The target was a fimbrial-type adhesion domain-containing protein from Gammaproteobacteria.

Target sequence: MSRTRASAAPQRGRAIALCMILLPWPWSALADGVVDLAGSVRPGTCEVHTEDQAKRVDLPRVQLHVIGAATGVVAATALDWEFRLVNCRGVRRVALVFAGPPHAAGQPQYANHGTATGVSLHLVEQGSEAVMPAAGHHASLAVASGAATYQGRSYFYRHNGSPLQHGSFKSAATVVVTYD

Starting antibody Fv, with heavy (HC) and light (LC) chains each numbered sequentially: VH: QVQLTESGPGLVAPSQSLSITCTVSGFSFFAGGAHWVRQPPGKGLEWLVVILSNGKKNYNSALKSRLSISKDNSKSQVFLKMNSLQTDDTAMYYCARGASLSYWGQGTTLTVSS VL: DIELTQSPATLSVTPGDSVSLSCRASQSVDNELHWYQQKSHESPRLLIKYITTLNSGIPSRFSGSGSGTDFTLSINSVETEDFGMYFCQQDLSYPRTFGGGTKLEIK

Backbone model:
Amino acid sequence: MSRTRASAAPQRGRAIALCMILLPWPWSALADGVVDLAGSVRPGTCEVHTEDQAKRVDLPRVQLHVIGAATGVVAATALDWEFRLVNCRGVRRVALVFAGPPHAAGQPQYANHGTATGVSLHLVEQGSEAVMPAAGHHASLAVASGAATYQGRSYFYRHNGSPLQHGSFKSAATVVVTYD
Amino acid sequence: QVQLTESGPGLVAPSQSLSITCTVSGFSFFAGGAHWVRQPPGKGLEWLVVILSNGKKNYNSALKSRLSISKDNSKSQVFLKMNSLQTDDTAMYYCARGASLSYWGQGTTLTVSS
Amino acid sequence: DIELTQSPATLSVTPGDSVSLSCRASQSVDNELHWYQQKSHESPRLLIKYITTLNSGIPSRFSGSGSGTDFTLSINSVETEDFGMYFCQQDLSYPRTFGGGTKLEIK
């Protein structure tokens, strides 16, 4: 049934979404995402592990259909990370406070400063799965073998009140270390 | 679901250069950087180099003068170059990812032989 | 460089035995000690991170202990799939270093 045209542009051209119909949407994925974890430690007590200084976490590249439409944590985007304190001297416990710009007032998710919309960053502790709210999350760690390691997990979080649009994902958290 | 695949030349002559690429597919885990580790036949593991997500690099000091590492995040690729190859550089070369090296590729074999 | 010395070099056992593998560091590595398994013709596989933390998907018959410079990987009731090489690795300071390995083989 297809009609051959005298102009013979490759079939599937233009006038009706044209070869627009024939053009695949570009990969509808979040671009490479990063989360910066900036930490500070008072000198002379513990050191931040060299790999965790100015820490950057590369998030998975995720197609938008994996994110989906339902509000909530996107389980397939789970990513475990650590924040390591080493060479600790004269301290038995450390206190950590994680915080950063929230997605919205009163919500625990961290804002995306990239161009993607409809998503934010959700942080939890690995073991307890306790939510790490952007407004502030306190943790206390015992120092063992001269070290203390915080184990966290990140997810993308879908907010169905906003359009889901591809783009970059950039988020940031700070961690402040103090001693008990 | 995360897959790391190394690709390289296989056989090279002494004094030449090695270039190996590690490609990441699937939902990838980028905490802790990208590492190269080698294993001579029948021997143990030797850590070579890391490139962190923030671009910082650290090299095995014994090999530093011959190694370079780079990445292209848009292609999900990490590159290793090693110059001045000798026969004792013959090994399996692995890329590994994560702070505790929780992800490993299948490796690519390099044979340095005249 | 921090040297890791593993012992024994080879350990011959019967399935069902319980075993301990030793890793000794030339200086303290804090908690930055990890254990890997490598079966014949396979890539290394992370078993235990930060001395004691079992990696996801690793059977509970594996456990780690130790502190400072002396570390132990224990396998309670060895199974036939456990035979192969075991390496410890430290990442407290560069370069990252591995132990020489312990071969676990069937008696």

None of these antibodies was made or assayed, so every structure and binding effect is a prediction.

The first mutant combined four HC edits: S to G at position 28, F to Y at 29, A to G at 31 and A to Y at 99. It was a better predicted binder and became the current lead. In CDR-H3, A99 had only grazed target E82 and R84, whereas Y99 packed against both, reached K55 and W81, and hydrogen-bonded to K55. In CDR-H1, G31 traded packing on target V57 and W81 for a backbone hydrogen bond with D80, Y29 added target P60 to its L79 contact, and position 28 stayed peripheral. Filling the space at 99 plausibly helped, though no edit was isolated.

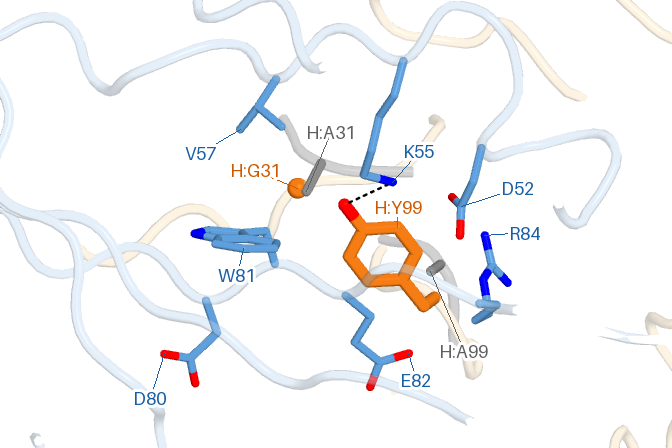
HC A to Y at 99 and A to G at 31 near target K55, D80, W81, E82 and R84, with old side chains gray, new ones orange and target residues blue. Dashes in these pictures mark polar contacts in a single prediction; the text goes by what most predictions agree on, which may be fewer bonds.

The second mutant changed HC F to I at position 27, H to N at 35 and S to F at 53, with LC D to W at 30. This was predicted to be severely damaging, and no reliable bound structure emerged. HC S53 had hydrogen-bonded to target D58 and the R56 backbone, and LC D30 to the target N87 backbone. Bulky rings may have suited neither polar site.

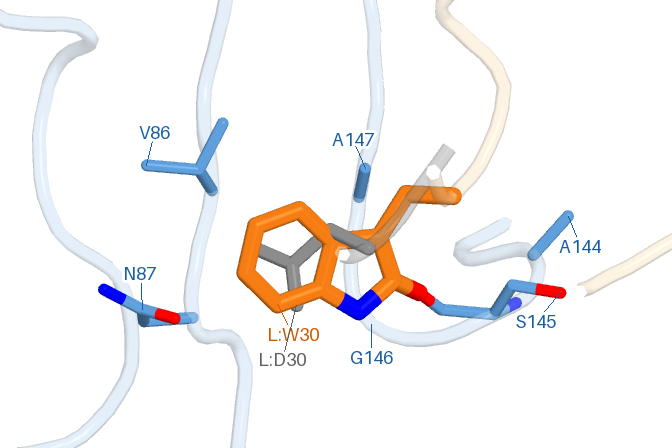
LC D to W at 30 beside target V86, N87 and G146.

Next came HC F to D at position 27, Y to F at 29 and G to L at 31, with LC Y to R at 94. The set was expected to hurt greatly, and its placement was uncertain. It put a charge where HC F27 had met hydrophobic target V62, V66 and A76, and removed the LC tyrosine that hydrogen-bonded to target E51. Either could have contributed.

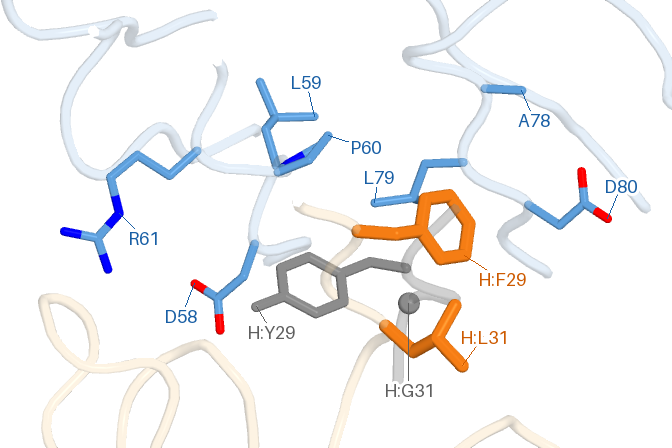
HC Y to F at 29 and G to L at 31, overlaid on the earlier pose near target P60, L79 and D80.

HC Y to E at position 99, together with LC D to R at 30, L to F at 92 and R to G at 96, gave a far poorer predicted binder with no dependable pose. An acid replaced the ring beside target E82, inviting repulsion, and glycine could not keep the salt bridge from LC R96 to target E51.

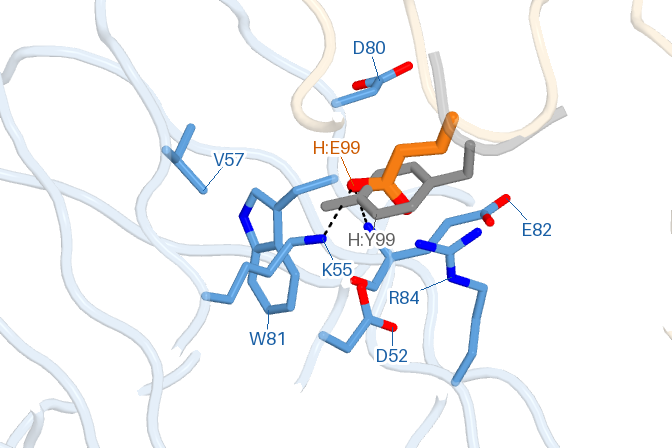
HC Y to E at 99 among target K55, W81, E82 and R84.

The fifth mutant carried HC S to W at position 53, LC Y to W at 50 and LC R to Y at 96. It was predicted to destabilize the complex sharply and could not be placed with confidence. The old residues had made polar bonds to target D58, E82 and E51 respectively, so larger aromatics may have disrupted pairing with three acids at once.

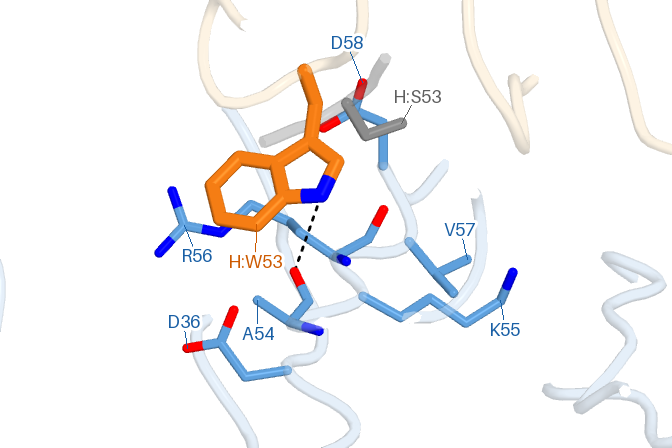
HC S to W at 53 next to target R56 and D58.

Changing HC G to V at position 28, HC Y to W at 99 and LC E to N at 32 was predicted to be damaging. HC W99 still packed on the target but lost the K55 hydrogen bond and the R84 contact. LC E32 had rested against target H49 and V86, which the shorter asparagine only brushed. HC V28 contributed little contact.

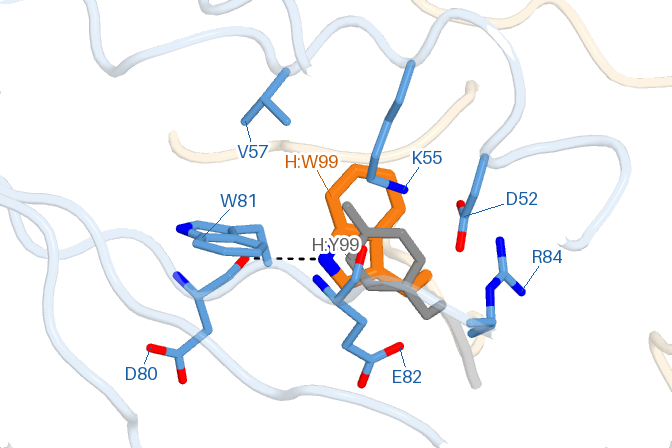
HC Y to W at 99 with target K55, V57, W81, E82 and R84.

A mutant with HC Y to P at position 29, HC S to K at 53 and LC E to G at 32 was also a poorer predicted binder. Proline met target D80 instead of P60 and L79, and glycine lost touch with the target. Despite its complementary charge, HC K53 scarcely reached target D58, where serine had held a hydrogen bond.

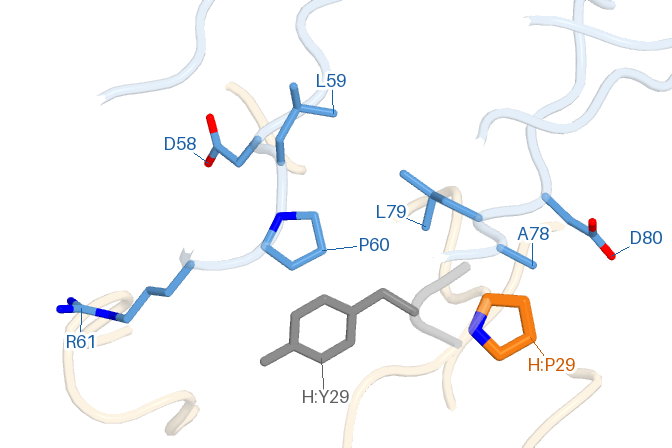
HC Y to P at 29 near target P60, L79 and D80.

The eighth mutant had one edit, LC E to Q at position 32 in CDR-L1. It was predicted to be advantageous and became the current lead. Glutamine kept the packing on target H49 and V86 and added a hydrogen bond to H49, although LC D91 lost its salt bridge to target R84. A neutral amide of the same length apparently suited this site, with reach that asparagine and glycine lacked.

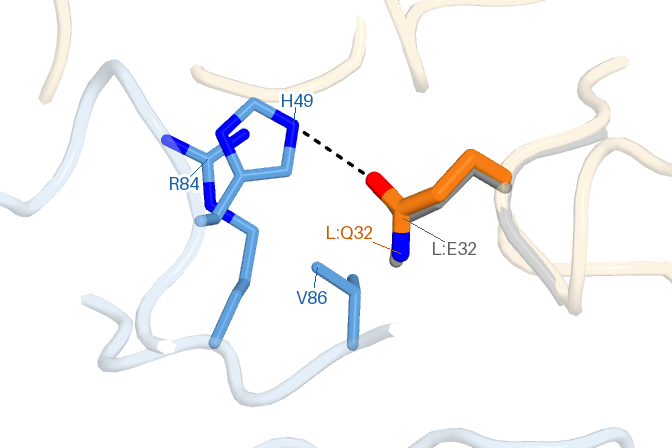
LC E to Q at 32 with target H49, R84 and V86.

HC Y to F at position 29 and S to T at 53 were then joined with LC I to R at 51 and D to E at 91. The combination was expected to hurt badly and yielded no trustworthy pose. HC S53 had bonded to target D58, and the LC D91 backbone to target H49. Three edits were conservative, and the contacts did not reveal the cause.

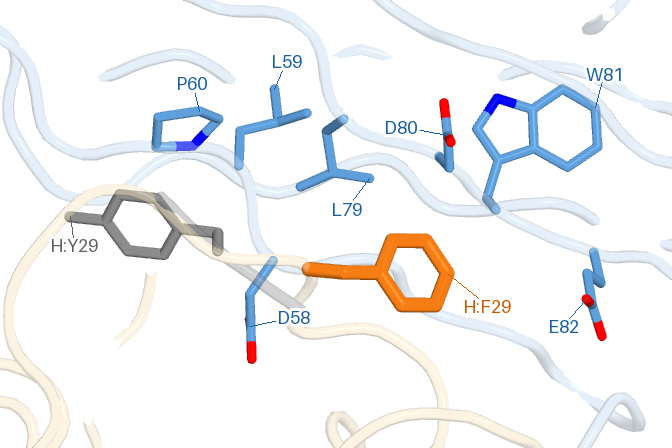
HC Y to F at 29, superimposed on the earlier pose near target D58 and L79.

The tenth mutant changed HC F to G at position 30 and Y to F at 99, with LC Y to F at 94 and R to L at 96. Predicted binding was much poorer. In CDR-L3, both the hydrogen bond from 94 and the salt bridge from 96 to target E51 vanished. HC F99 lost target K55 and W81, while HC G30 made only glancing contacts. A new bond from HC H35 to target E51 seemingly could not compensate.

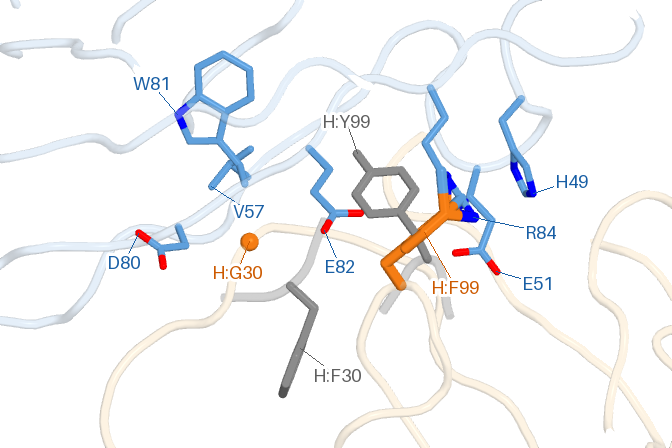
HC Y to F at 99 and F to G at 30 near target V57, W81, E82 and R84.

On its own, HC Y to F at position 99 was predicted to destabilize the complex. The ring still packed on target K55, W81 and E82, but the K55 hydrogen bond and R84 packing disappeared, as with tryptophan. Since only a hydroxyl had been removed, this site seemed to want more than an aromatic surface.

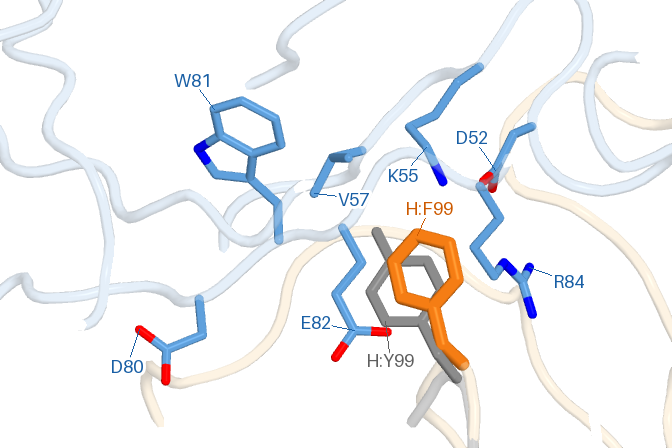
HC Y to F at 99 facing target K55, W81, E82 and R84.

HC F to T at position 27 was predicted to be tolerated, with essentially no change, and was not adopted. In the current lead, the phenylalanine no longer held a persistent target contact, and threonine made none either.

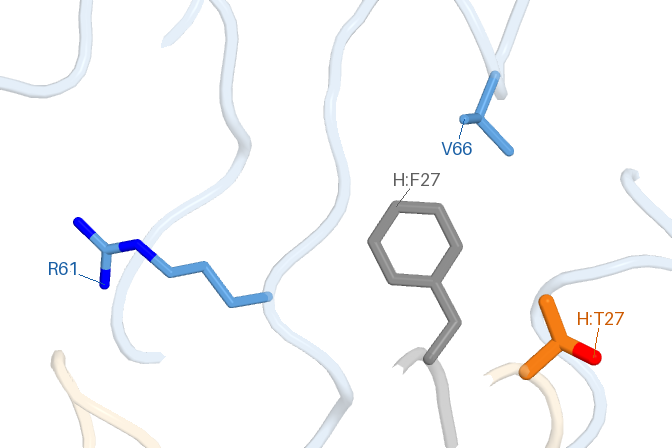
HC F to T at 27 with target R61 and V66.

LC K to D at framework position 49 gave a poorer predicted binder. Lysine had formed a salt bridge with target E82, and aspartate paired with target R84 instead. Meanwhile HC S53 lost its bond to target D58, and HC Y99 its packing on target K55. The two salt bridges were apparently not interchangeable.

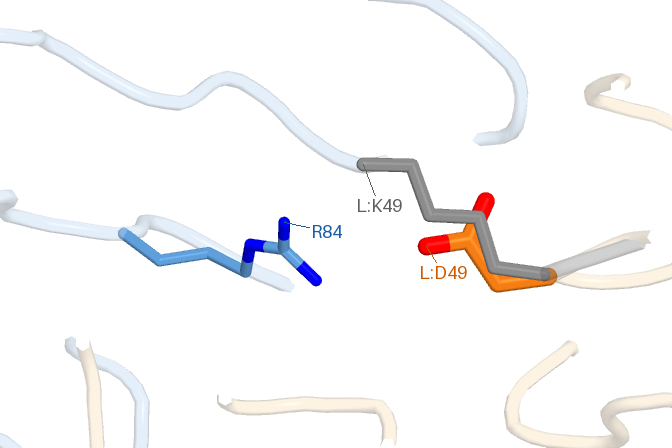
LC K to D at 49 beside target R84, with the old binder laid onto the new pose.

Three CDR-H1 edits followed: HC F to T at position 27, F to I at 30 and G to S at 32. They were predicted to stabilize the complex, and this mutant became the current lead. None of the old residues had steadily contacted the target, and of the new ones only I30 grazed it, at D58 and L79. However, HC Y29 gained packing on target V62 and T77, and HC G31 a backbone hydrogen bond with target D58. The benefit may therefore have come from reshaping the loop.

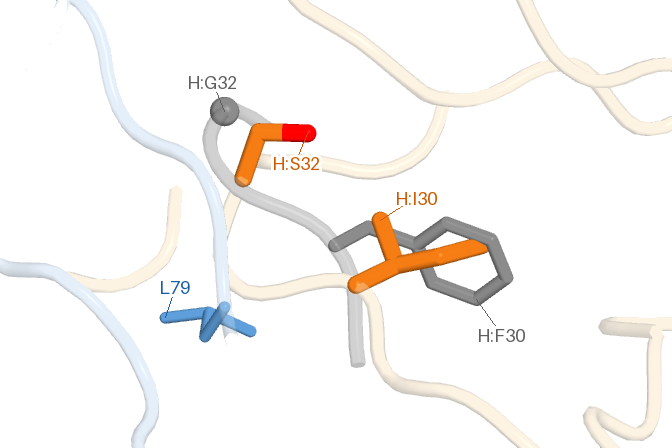
HC F to I at 30 and G to S at 32 near target L79.

HC G to E at position 31, with LC D to E at 30 and L to K at 92, was expected to hurt. HC E31 packed on target V57 and L79 but gave up the backbone bond with D58. LC E30 lost its bond to target N87 and sat near the like-charged target E47. LC K92 exchanged packing on target V86 for a salt bridge with E47, which apparently did not offset these losses.

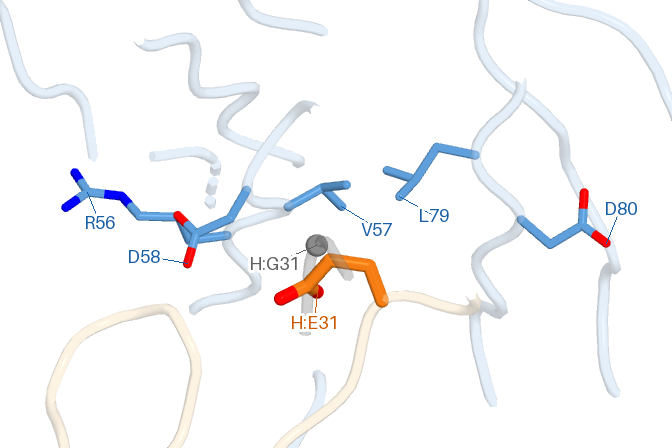
HC G to E at 31 near target V57, D58 and L79.

The best design overall was the fourteenth mutant, a far better predicted binder than the start, with a confidently modelled interface. It carried HC T27, G28, Y29, I30, G31, S32 and Y99, plus LC Q32.

Final sequence: VH: QVQLTESGPGLVAPSQSLSITCTVSGTGYIGSGAHWVRQPPGKGLEWLVVILSNGKKNYNSALKSRLSISKDNSKSQVFLKMNSLQTDDTAMYYCARGYSLSYWGQGTTLTVSS VL: DIELTQSPATLSVTPGDSVSLSCRASQSVDNQLHWYQQKSHESPRLLIKYITTLNSGIPSRFSGSGSGTDFTLSINSVETEDFGMYFCQQDLSYPRTFGGGTKLEIK

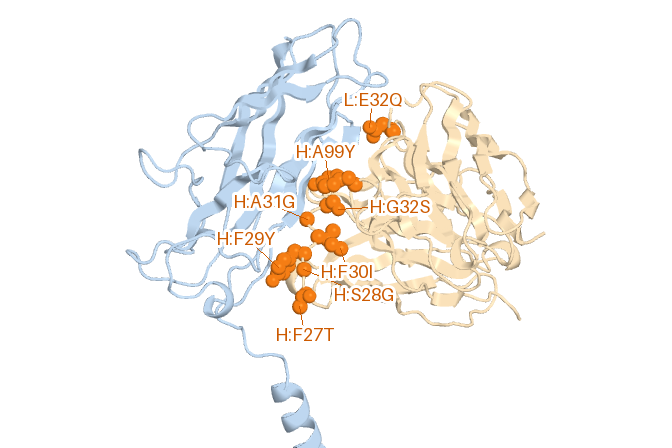
The final complex, with the target pale blue, the binder pale orange and side chains that differ from the start as orange spheres.

For this target, the predictions favored tyrosine at HC 99 against target K55, W81, E82 and R84, a neutral glutamine at LC 32 bonding to target H49, and a positive lysine at LC 49 opposite target E82. Single edits supported each of these choices.

Evidence from combined edits was less direct. It favored polar partners for the target's acids: LC Y94 and R96 for E51, LC Y50 for E82, and a small serine at HC 53 for D58. It also favored HC Y29 against target P60, V62 and T77, glycine at HC 31 for backbone pairing, and LC D30 at target N87. The predictions argued against removing the HC 99 hydroxyl or reversing the LC 49 charge and, more tentatively, against enlarging HC 31 or 53, shortening LC 32, or stripping away the partners of target E51.